Scientist: The target is the MADF domain-containing protein from Cyphomyrmex costatus.

Its sequence is: MTKTVKSGGKQIENEYNEKLIAAVQERPPLYDCRLPLKSRNNLKKEALWKEVANIVQGDDDCDRVRKRWTQLRDSYVKARRKKRQYIPSGSAAAAADELKNTKFSFTWFNQLQFLDDVLQQVP

The starting minibinder is: SMSEEELREYKIYLLTREIYRMLNILYTIAMRMKSKEALRTYEERREEFLEVKRKNRLELFEEFYKKLKRILEYYERKYEEWKKEQANQ

Co-folded model of the target and the binder:
């Protein structure tokens, strides 16, 4: 694969995030706290992060992909909380329509919805 | 060995992962084509999936998976056609 095209920082960033989200989604121990602790130990998670780094960046720099994933997940959590603030009462239908129609800015909200089942599993 | 209930829950878990993956692909196609039809289809399937999760019955997950797979195959073909038309401009 050639690196000949610099089509703009936004398109390159979007491709990075798309690949990162897909790679993490395929590796449940990186995000699913419901899994047994034995399947989520540091050694197994480090190996999975190395796979993600290779897929997304072509290298073994786990710190960069892990940091970016944390940013995406945190942004999703914040956006998800904001949406829930608009469904409290009998006027929920109107609020839901406004939430769908507002300029809700988090680009990756829909692609991160697979986290919903995990985020509702506390502690 | 897994109990019958543990096996059912594992199958629902695997189907749930596949359903989210297919929903993400459908959404991506809808946004790339700027297709209001595909986007509405995505939104309707997402809402339907919430109801499937609420009912929590394996057969409903299996039925929804098959339905979503057929829908995604249709839109994947439309997306390939759309890409060819864009390349010809």
């Amino acid at each position: 694969m050639t690196k000949t095209v610099k089509s703009g920082g936004k398109q390159i960033e979007n491709e990075y995030n798309e690949k990162l989200i897909a790679a993490v989604q395929e590796r449940p121990p990186l995000y699913d706290c419901r899994l047994p602790l034995k399947s989520r130990n540091n050694l197994k998670k480090e190996a999975l992060w190395k796979e993600v780094a290779n897929i997304v960046q072509g290298d073994d720099d786990c710190d960069r992909v892990r940091k970016r994933w944390t940013q995406l997940r945190d942004s999703y959590v914040k956006a998800r909380r904001k949406k829930r603030q608009y469904i409290p009462s009998g006027s929920a239908a109107a609020a839901a329509d406004e939430l769908k129609n507002t300029k809700f800015s988090f680009t990756w909200f829909n692609q991160l919805q697979f986290l919903d089942d995990v985020l509702q599993q506390v502690p | 060995s897994m109990s019958e209930e543990e096996l059912r829950e594992y199958k629902i878990y695997l189907l749930t992962r596949e359903i989210y993956r297919m929903l993400n692909i459908l959404y991506t196609i809808a946004m790339r084509m700027k297709s209001k039809e595909a986007l509405r289809t995505y939104e309707e399937r997402r809402e339907e999936f919430l109801e499937v999760k609420r009912k929590n019955r394996l057969e409903l997950f299996e039925e929804f998976y098959k339905k979503l797979k057929r829908i995604l195959e249709y839109y994947e073909r439309k997306y390939e056609e759309w890409k060819k038309e864009q390349a010809n401009q």

Colleague: All structures and binding effects here are model predictions, so experiments might show something different.

Scientist: In the first round, do the binder replacements R21V and K53Q sacrifice binding strength?

Colleague: Yes, a great deal of predicted strength is sacrificed. The binder's R21, on helix 1, only grazes target Q25, while its K53, on helix 2, forms a salt bridge with target D117. The variant has no reliable pose. Glutamine cannot supply lysine's charge, which may matter, but the two effects cannot be separated.

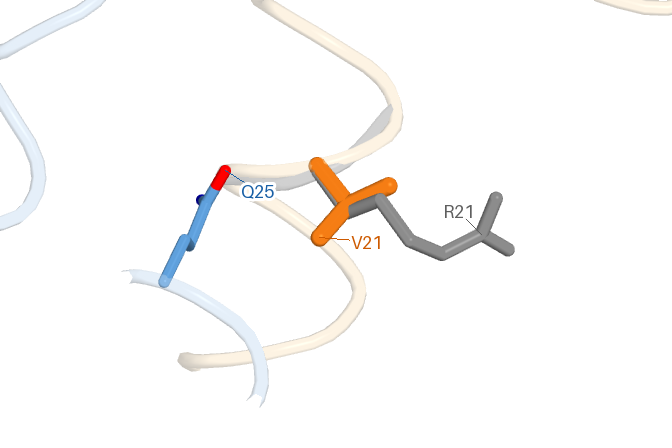
R21V overlaid on the earlier pose, with the old side chain gray, the new one orange and target Q25 blue. The close-ups each come from a single predicted structure, whose polar contacts are dashed; the discussion ignores those that don't recur across predictions.

Scientist: Would R21A with R32K be considered an affinity-maturing change?

Colleague: No, it badly erodes predicted affinity. The binder's R32 pairs with target E18, and the variant cannot be placed with confidence. Lysine keeps the charge but has less reach and fewer hydrogen-bond donors, so geometry may count here, unless shortening binder R21 is responsible.

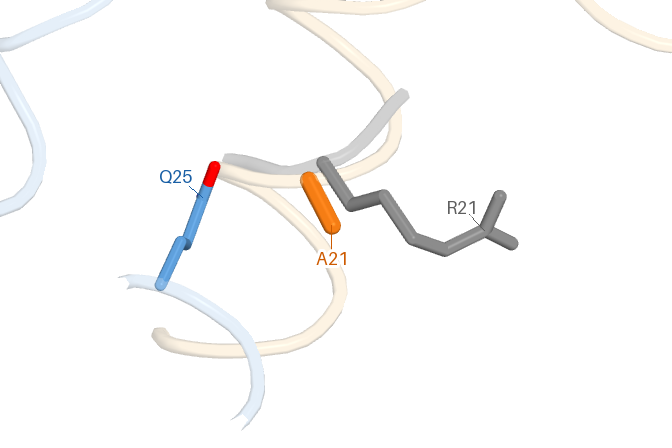
R21A beside target Q25.

Scientist: Does binding survive R17F and E18N intact?

Colleague: Yes, predicted binding is about the same, so the starting sequence remains the working design. Binder R17 rests against target P28, and phenylalanine keeps that contact while adding target E26. Binder position 18 has no lasting contact before or after. This suggests that position 17 can do without a positive charge.

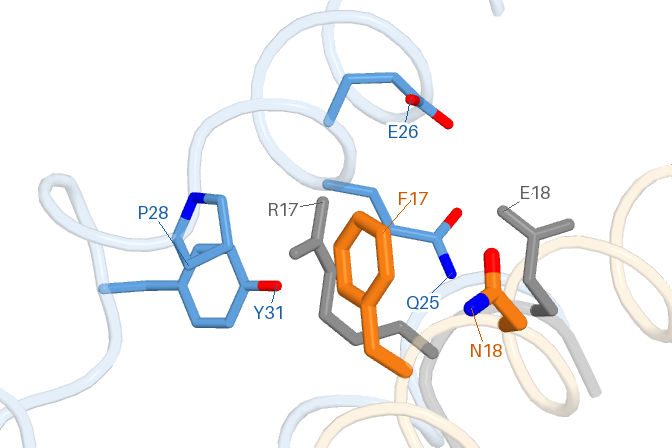
R17F and E18N with target Q25, E26, P28 and Y31.

Scientist: Do R17H and Y42L strengthen how the binder holds onto the target?

Colleague: No, modelled binding gets weaker. Histidine trades packing on target P28 for a hydrogen bond to the backbone of target Q25. On helix 2, leucine loses the tyrosine's contact with target N110. Binder R46 picks up packing and a backbone hydrogen bond there, apparently without making up the difference.

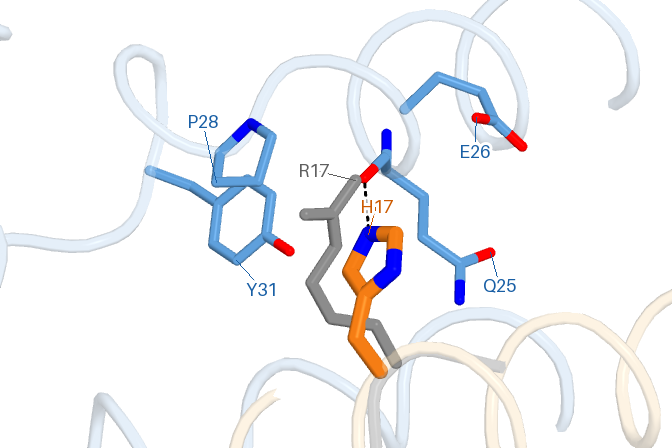
R17H with target Q25, E26, P28 and Y31.

Scientist: Do R17M and Y42Q leave binding unchanged?

Colleague: No, predicted binding goes down sharply. The original side chains lie against target P28 and N110, respectively, and no dependable pose emerges for the variant. Flexible glutamine may be a poor substitute for tyrosine's broad ring, though methionine could contribute too.

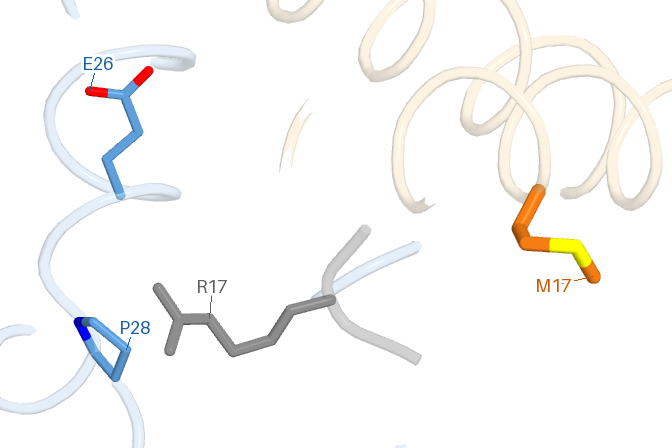
R17M overlaid on the earlier pose, near target E26 and P28.

Scientist: Do Y27T and Y42N cost binding strength?

Colleague: Yes, the computed loss is large. Both binder tyrosines touch target N110, with Y27 also hydrogen-bonding to it and leaning on target Q111. The new contacts are uncertain, but shrinking both residues together plausibly leaves too little surface against this patch.

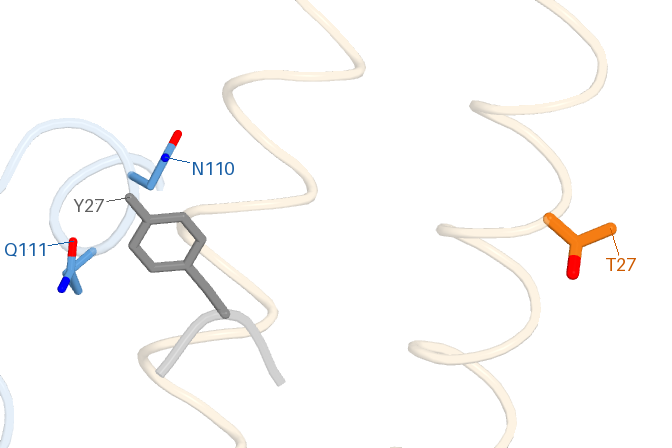
Y27T overlaid on the earlier pose, with target N110 and Q111.

Scientist: Would Y20L with Y27W mature affinity?

Colleague: No, predicted affinity falls steeply. Binder Y20 covers target Q113 and F114, next to the patch held by binder Y27. Leucine removes one ring, while tryptophan enlarges the other and drops its hydroxyl. Either could spoil the fit, and there is no trustworthy pose to tell us which.

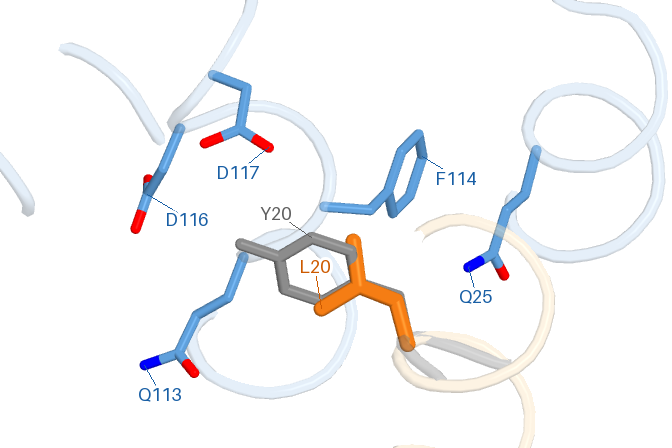
Y20L overlaid on the earlier pose, with target Q25, Q113, F114, D116 and D117.

Scientist: Does binding come through R46G and K53E intact?

Colleague: No, it is expected to weaken greatly. Glycine removes the side chain that hydrogen-bonds to target N110 and may loosen helix 2. Glutamate reverses the charge that paired with target D117. Repulsion is a reasonable guess, although the variant's placement is unresolved.

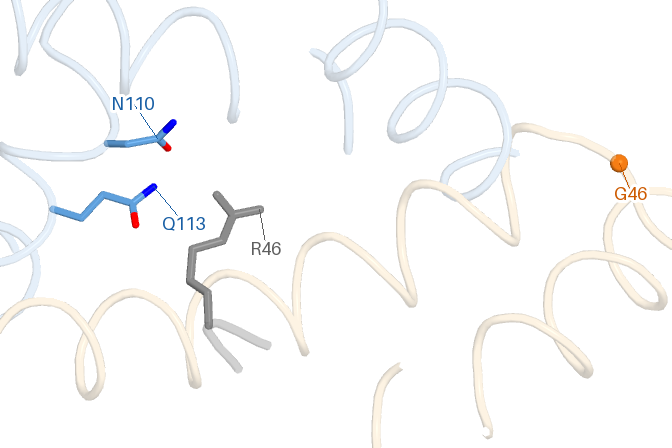
R46G overlaid on the earlier pose, near target N110 and Q113.

Scientist: Do Y27T and M31Q tighten the binder's hold?

Colleague: Yes, they strengthen predicted binding, and both enter the working design. Threonine retains the hydrogen bond to target N110 and the packing on N110 and Q111. Methionine had no steady contact, whereas glutamine's amide hydrogen-bonds to target Q111. Binder T28 also gains a bond to Q111, and binder Y42 one to target Q113. This amide-rich patch seems to suit polar partners, and the earlier loss with Y27T may have come from Y42N or the absence of binder Q31.

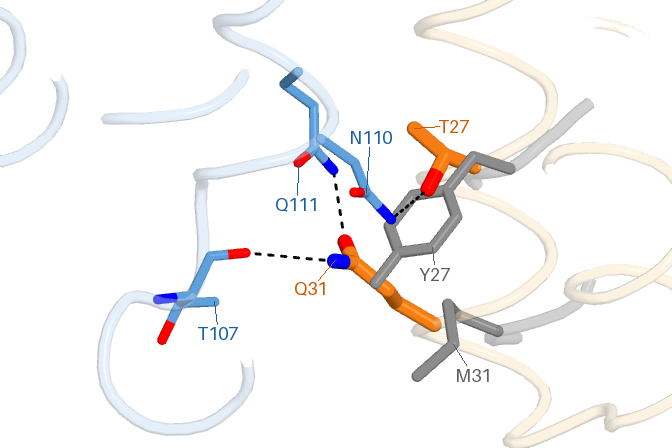
Y27T and M31Q with target T107, N110 and Q111.

Scientist: From that design, do T28V and R46K sacrifice strength?

Colleague: Yes, predicted strength drops heavily. Valine resembles threonine in size but lacks its hydroxyl, so it loses the hydrogen bond to target Q111 and merely brushes target E18 and Q111. In the working design, binder R46 bonds to target Q113 and forms a salt bridge with target D116. Lysine holds Q113 but loses the bridge. Both missing polar links probably contribute.

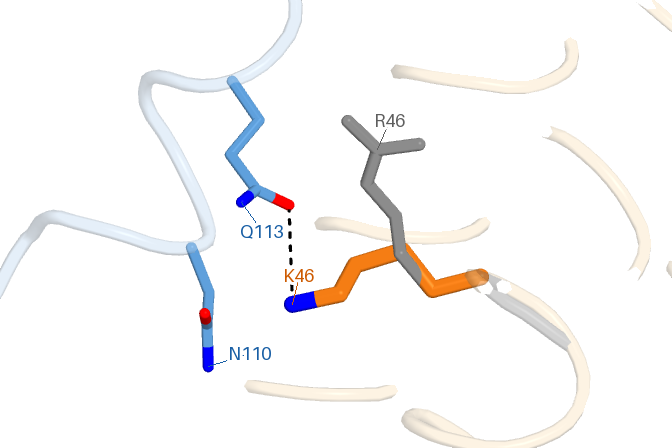
R46K near target N110 and Q113, with the old binder overlaid on the new pose.

Scientist: Would Y42L plus K53E count as affinity maturation?

Colleague: No, modelled affinity is severely eroded. Binder Y42 sits against target N110 and bonds to Q113, while binder K53 pairs with target D117. No convincing pose remains. Leucine's side chain cannot hydrogen-bond and glutamate should repel aspartate, so helix 2 may lose two attachments at once.

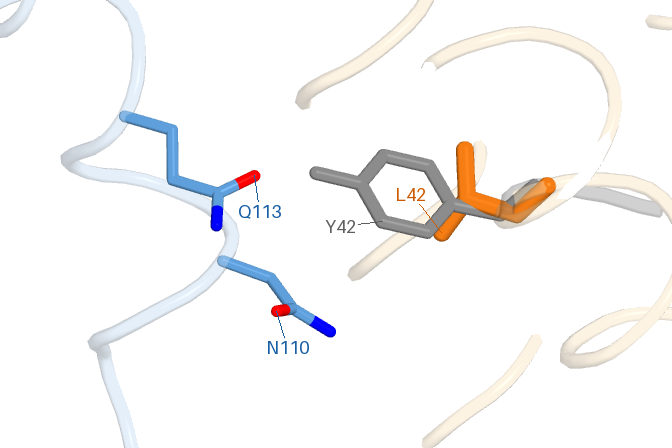
Y42L overlaid on the earlier pose, with target N110 and Q113.

Scientist: Does binding survive R17P and T27Y intact?

Colleague: No, it becomes far weaker in the prediction. Binder R17 touches target P28, and binder T27 engages target N110 and Q111, but their replacements cannot be located reliably. Tyrosine was accommodated at position 27 in the starting design, so I suspect proline, which interrupts a helix's backbone hydrogen bonds. The pairing leaves that unproven.

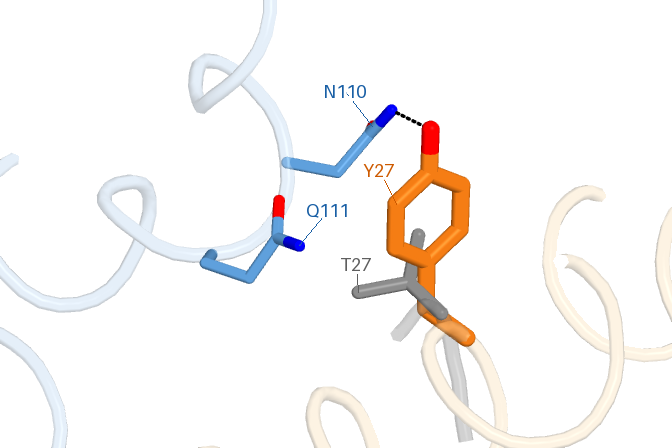
T27Y with target N110 and Q111.

Scientist: Do Y20L and R21I strengthen the hold?

Colleague: No, the predicted hold gets much weaker. In the working design, binder Y20 lies across target Q113, F114 and D117, and binder R21 makes a salt bridge with target E26. The variant finds no clear docking position. Two aliphatic side chains may suit this largely polar surface poorly, and isoleucine cannot keep the bridge.

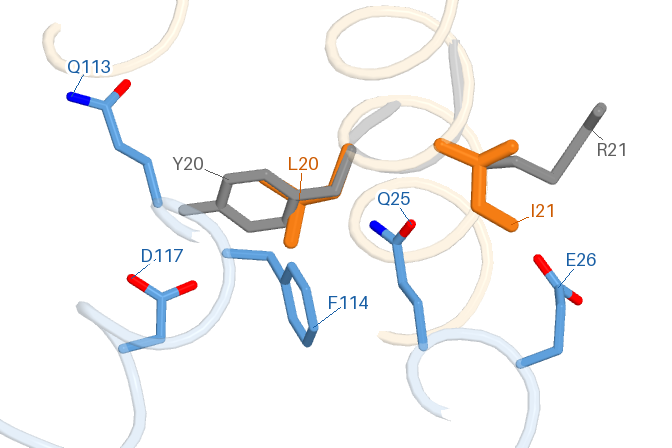
Y20L and R21I overlaid on the earlier pose, with target Q25, E26, Q113, F114 and D117.

Scientist: Do R21Q and R32Y leave binding unchanged?

Colleague: No, computed binding goes far down. These binder arginines pair with target E26 and E18, respectively. Both replacements can hydrogen-bond, but neither is charged. Losing two salt bridges is a likely explanation, though the new pose is too uncertain to confirm it.

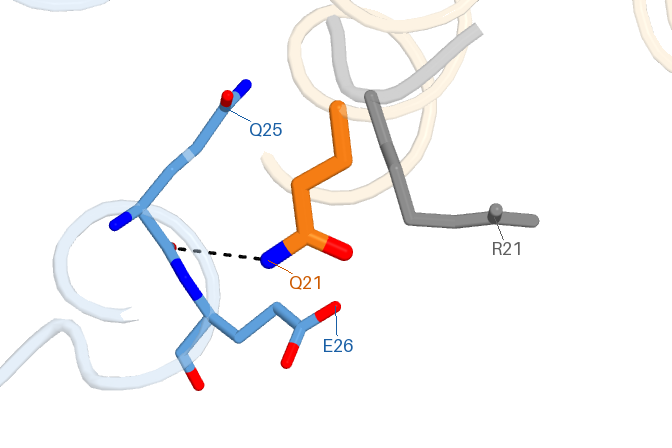
R21Q beside target Q25 and E26.

Scientist: Is any strength sacrificed with Y20N and Y75W?

Colleague: No, predicted strength improves, and both are carried forward. Binder position 20 keeps its packing on target F114, gives up Q113 and D117, and gains a hydrogen bond through its backbone to target Q25. Binder N24 meanwhile loses its bond to Q25. Position 75, on binder helix 3, makes no steady target contact with either ring. The contacts don't readily explain the gain.

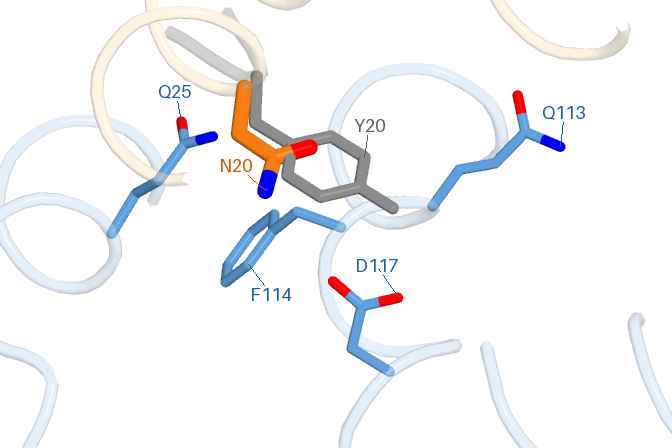
Y20N with target Q25, Q113, F114 and D117.

Scientist: Would R32K with R46M be affinity-maturing?

Colleague: No, expected affinity erodes drastically. Binder R32 bridges to target E18, while binder R46 now simply rests on target Q113. The variant yields no credible pose. Methionine could in principle preserve packing, which casts suspicion on R32K again, but it also removes a positive charge near an acidic stretch of the target.

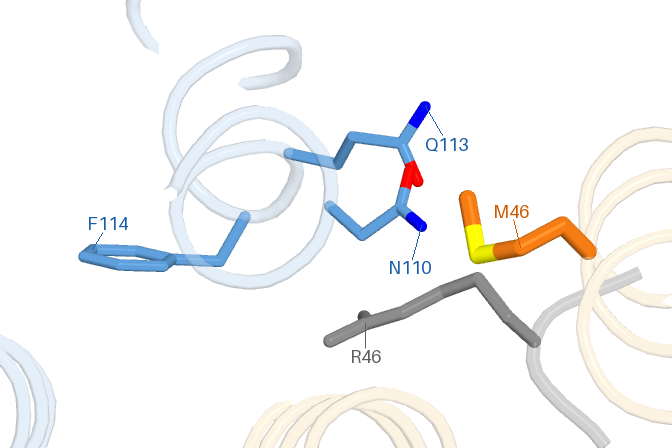
R46M with target N110, Q113 and F114.

Scientist: Does binding stay intact with T16N and R17W?

Colleague: Yes, and it is predicted to improve, so this becomes the working design. Binder position 16 only skims target D117 either way. Binder R17 was packing on target P28 and bonding to the E26 backbone; tryptophan lies against both and bonds to the target's Q25 backbone. Binder Y13 also gains a hydrogen bond to target D32 and packing on target L35. A broad ring with a hydrogen-bond donor plausibly suits this site, although T16N may share the credit.

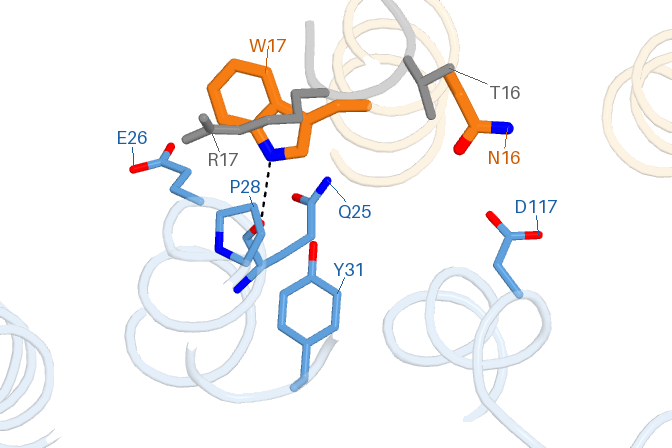
R17W and T16N with target Q25, E26, P28, Y31 and D117.

Scientist: Do Q31K and R46Y give a stronger hold?

Colleague: No, modelled binding gets weaker. Binder Q31 bonds to both the target's T107 backbone and its Q111, and lysine keeps only the first. Unlike an amide, its charged tip cannot accept a hydrogen bond. Tyrosine preserves the packing on target Q113 and adds a bond to target D116, but binder Y13 loses its packing on target L35. The losses seem to outweigh that addition.

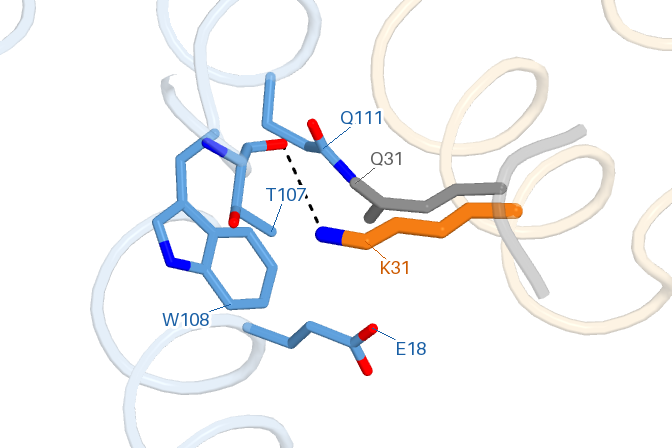
Q31K with target E18, T107, W108 and Q111.

Scientist: Is binding unchanged by T27A and K53E?

Colleague: No, predicted binding goes down a long way. Alanine still touches target N110 and Q111 but loses threonine's hydrogen bond to N110. Glutamate puts a negative charge close to target D117, where lysine made a salt bridge. That repulsion probably compounds the missing bond.

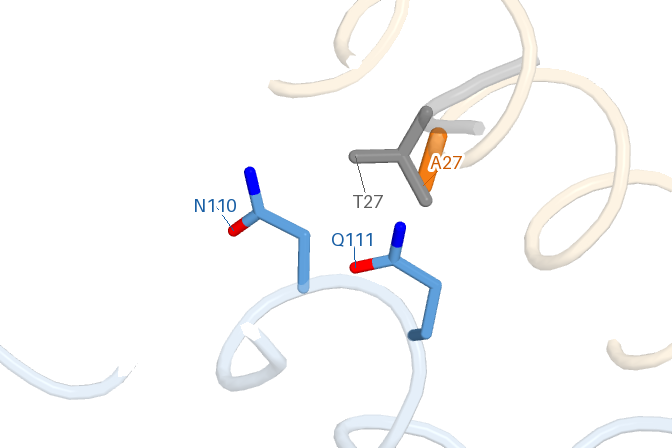
T27A with target N110 and Q111.

Scientist: Which design comes out best overall?

Colleague: The one carrying T16N, R17W, Y20N, Y27T, M31Q and Y75W. It is predicted to bind far better than the start, with a confidently modelled interface.

Its sequence is: SMSEEELREYKIYLLNWEINRMLNILTTIAQRMKSKEALRTYEERREEFLEVKRKNRLELFEEFYKKLKRILEYWERKYEEWKKEQANQ

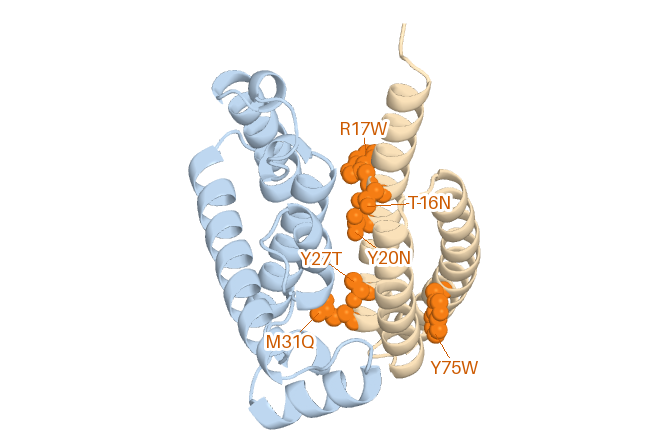
The final complex, with the target pale blue, the binder pale orange and side chains that differ from the start as orange spheres.

Scientist: What does this target want from a binder?

Colleague: The predictions favor aromatic residues early in helix 1, with binder Y13 against target D32 and L35, and binder W17 against target Q25, E26 and P28. Further along, they favor neutral polar side chains: binder N20 on target F114, and binder N24, T27 and Q31 hydrogen-bonding across target T107, N110 and Q111. From helix 2, binder Y42 offers a ring and hydrogen bonds to target N110 and Q113, with binder R46 also against Q113. Positive charges complete the interface, with binder R32 at target E18 and binder K53 at target D117.

Replacements always came in pairs, so individual preferences remain inferences. Still, every variant that altered binder R21, R32, Y42, R46 or K53 lost predicted binding, even when lysine stood in for arginine. The predictions favor keeping those residues and avoiding an acid opposite target D117, leucine at binder position 20, proline or glycine within the contacting helices, and nonpolar substitutes for the side chains that hydrogen-bond to target N110 and Q111.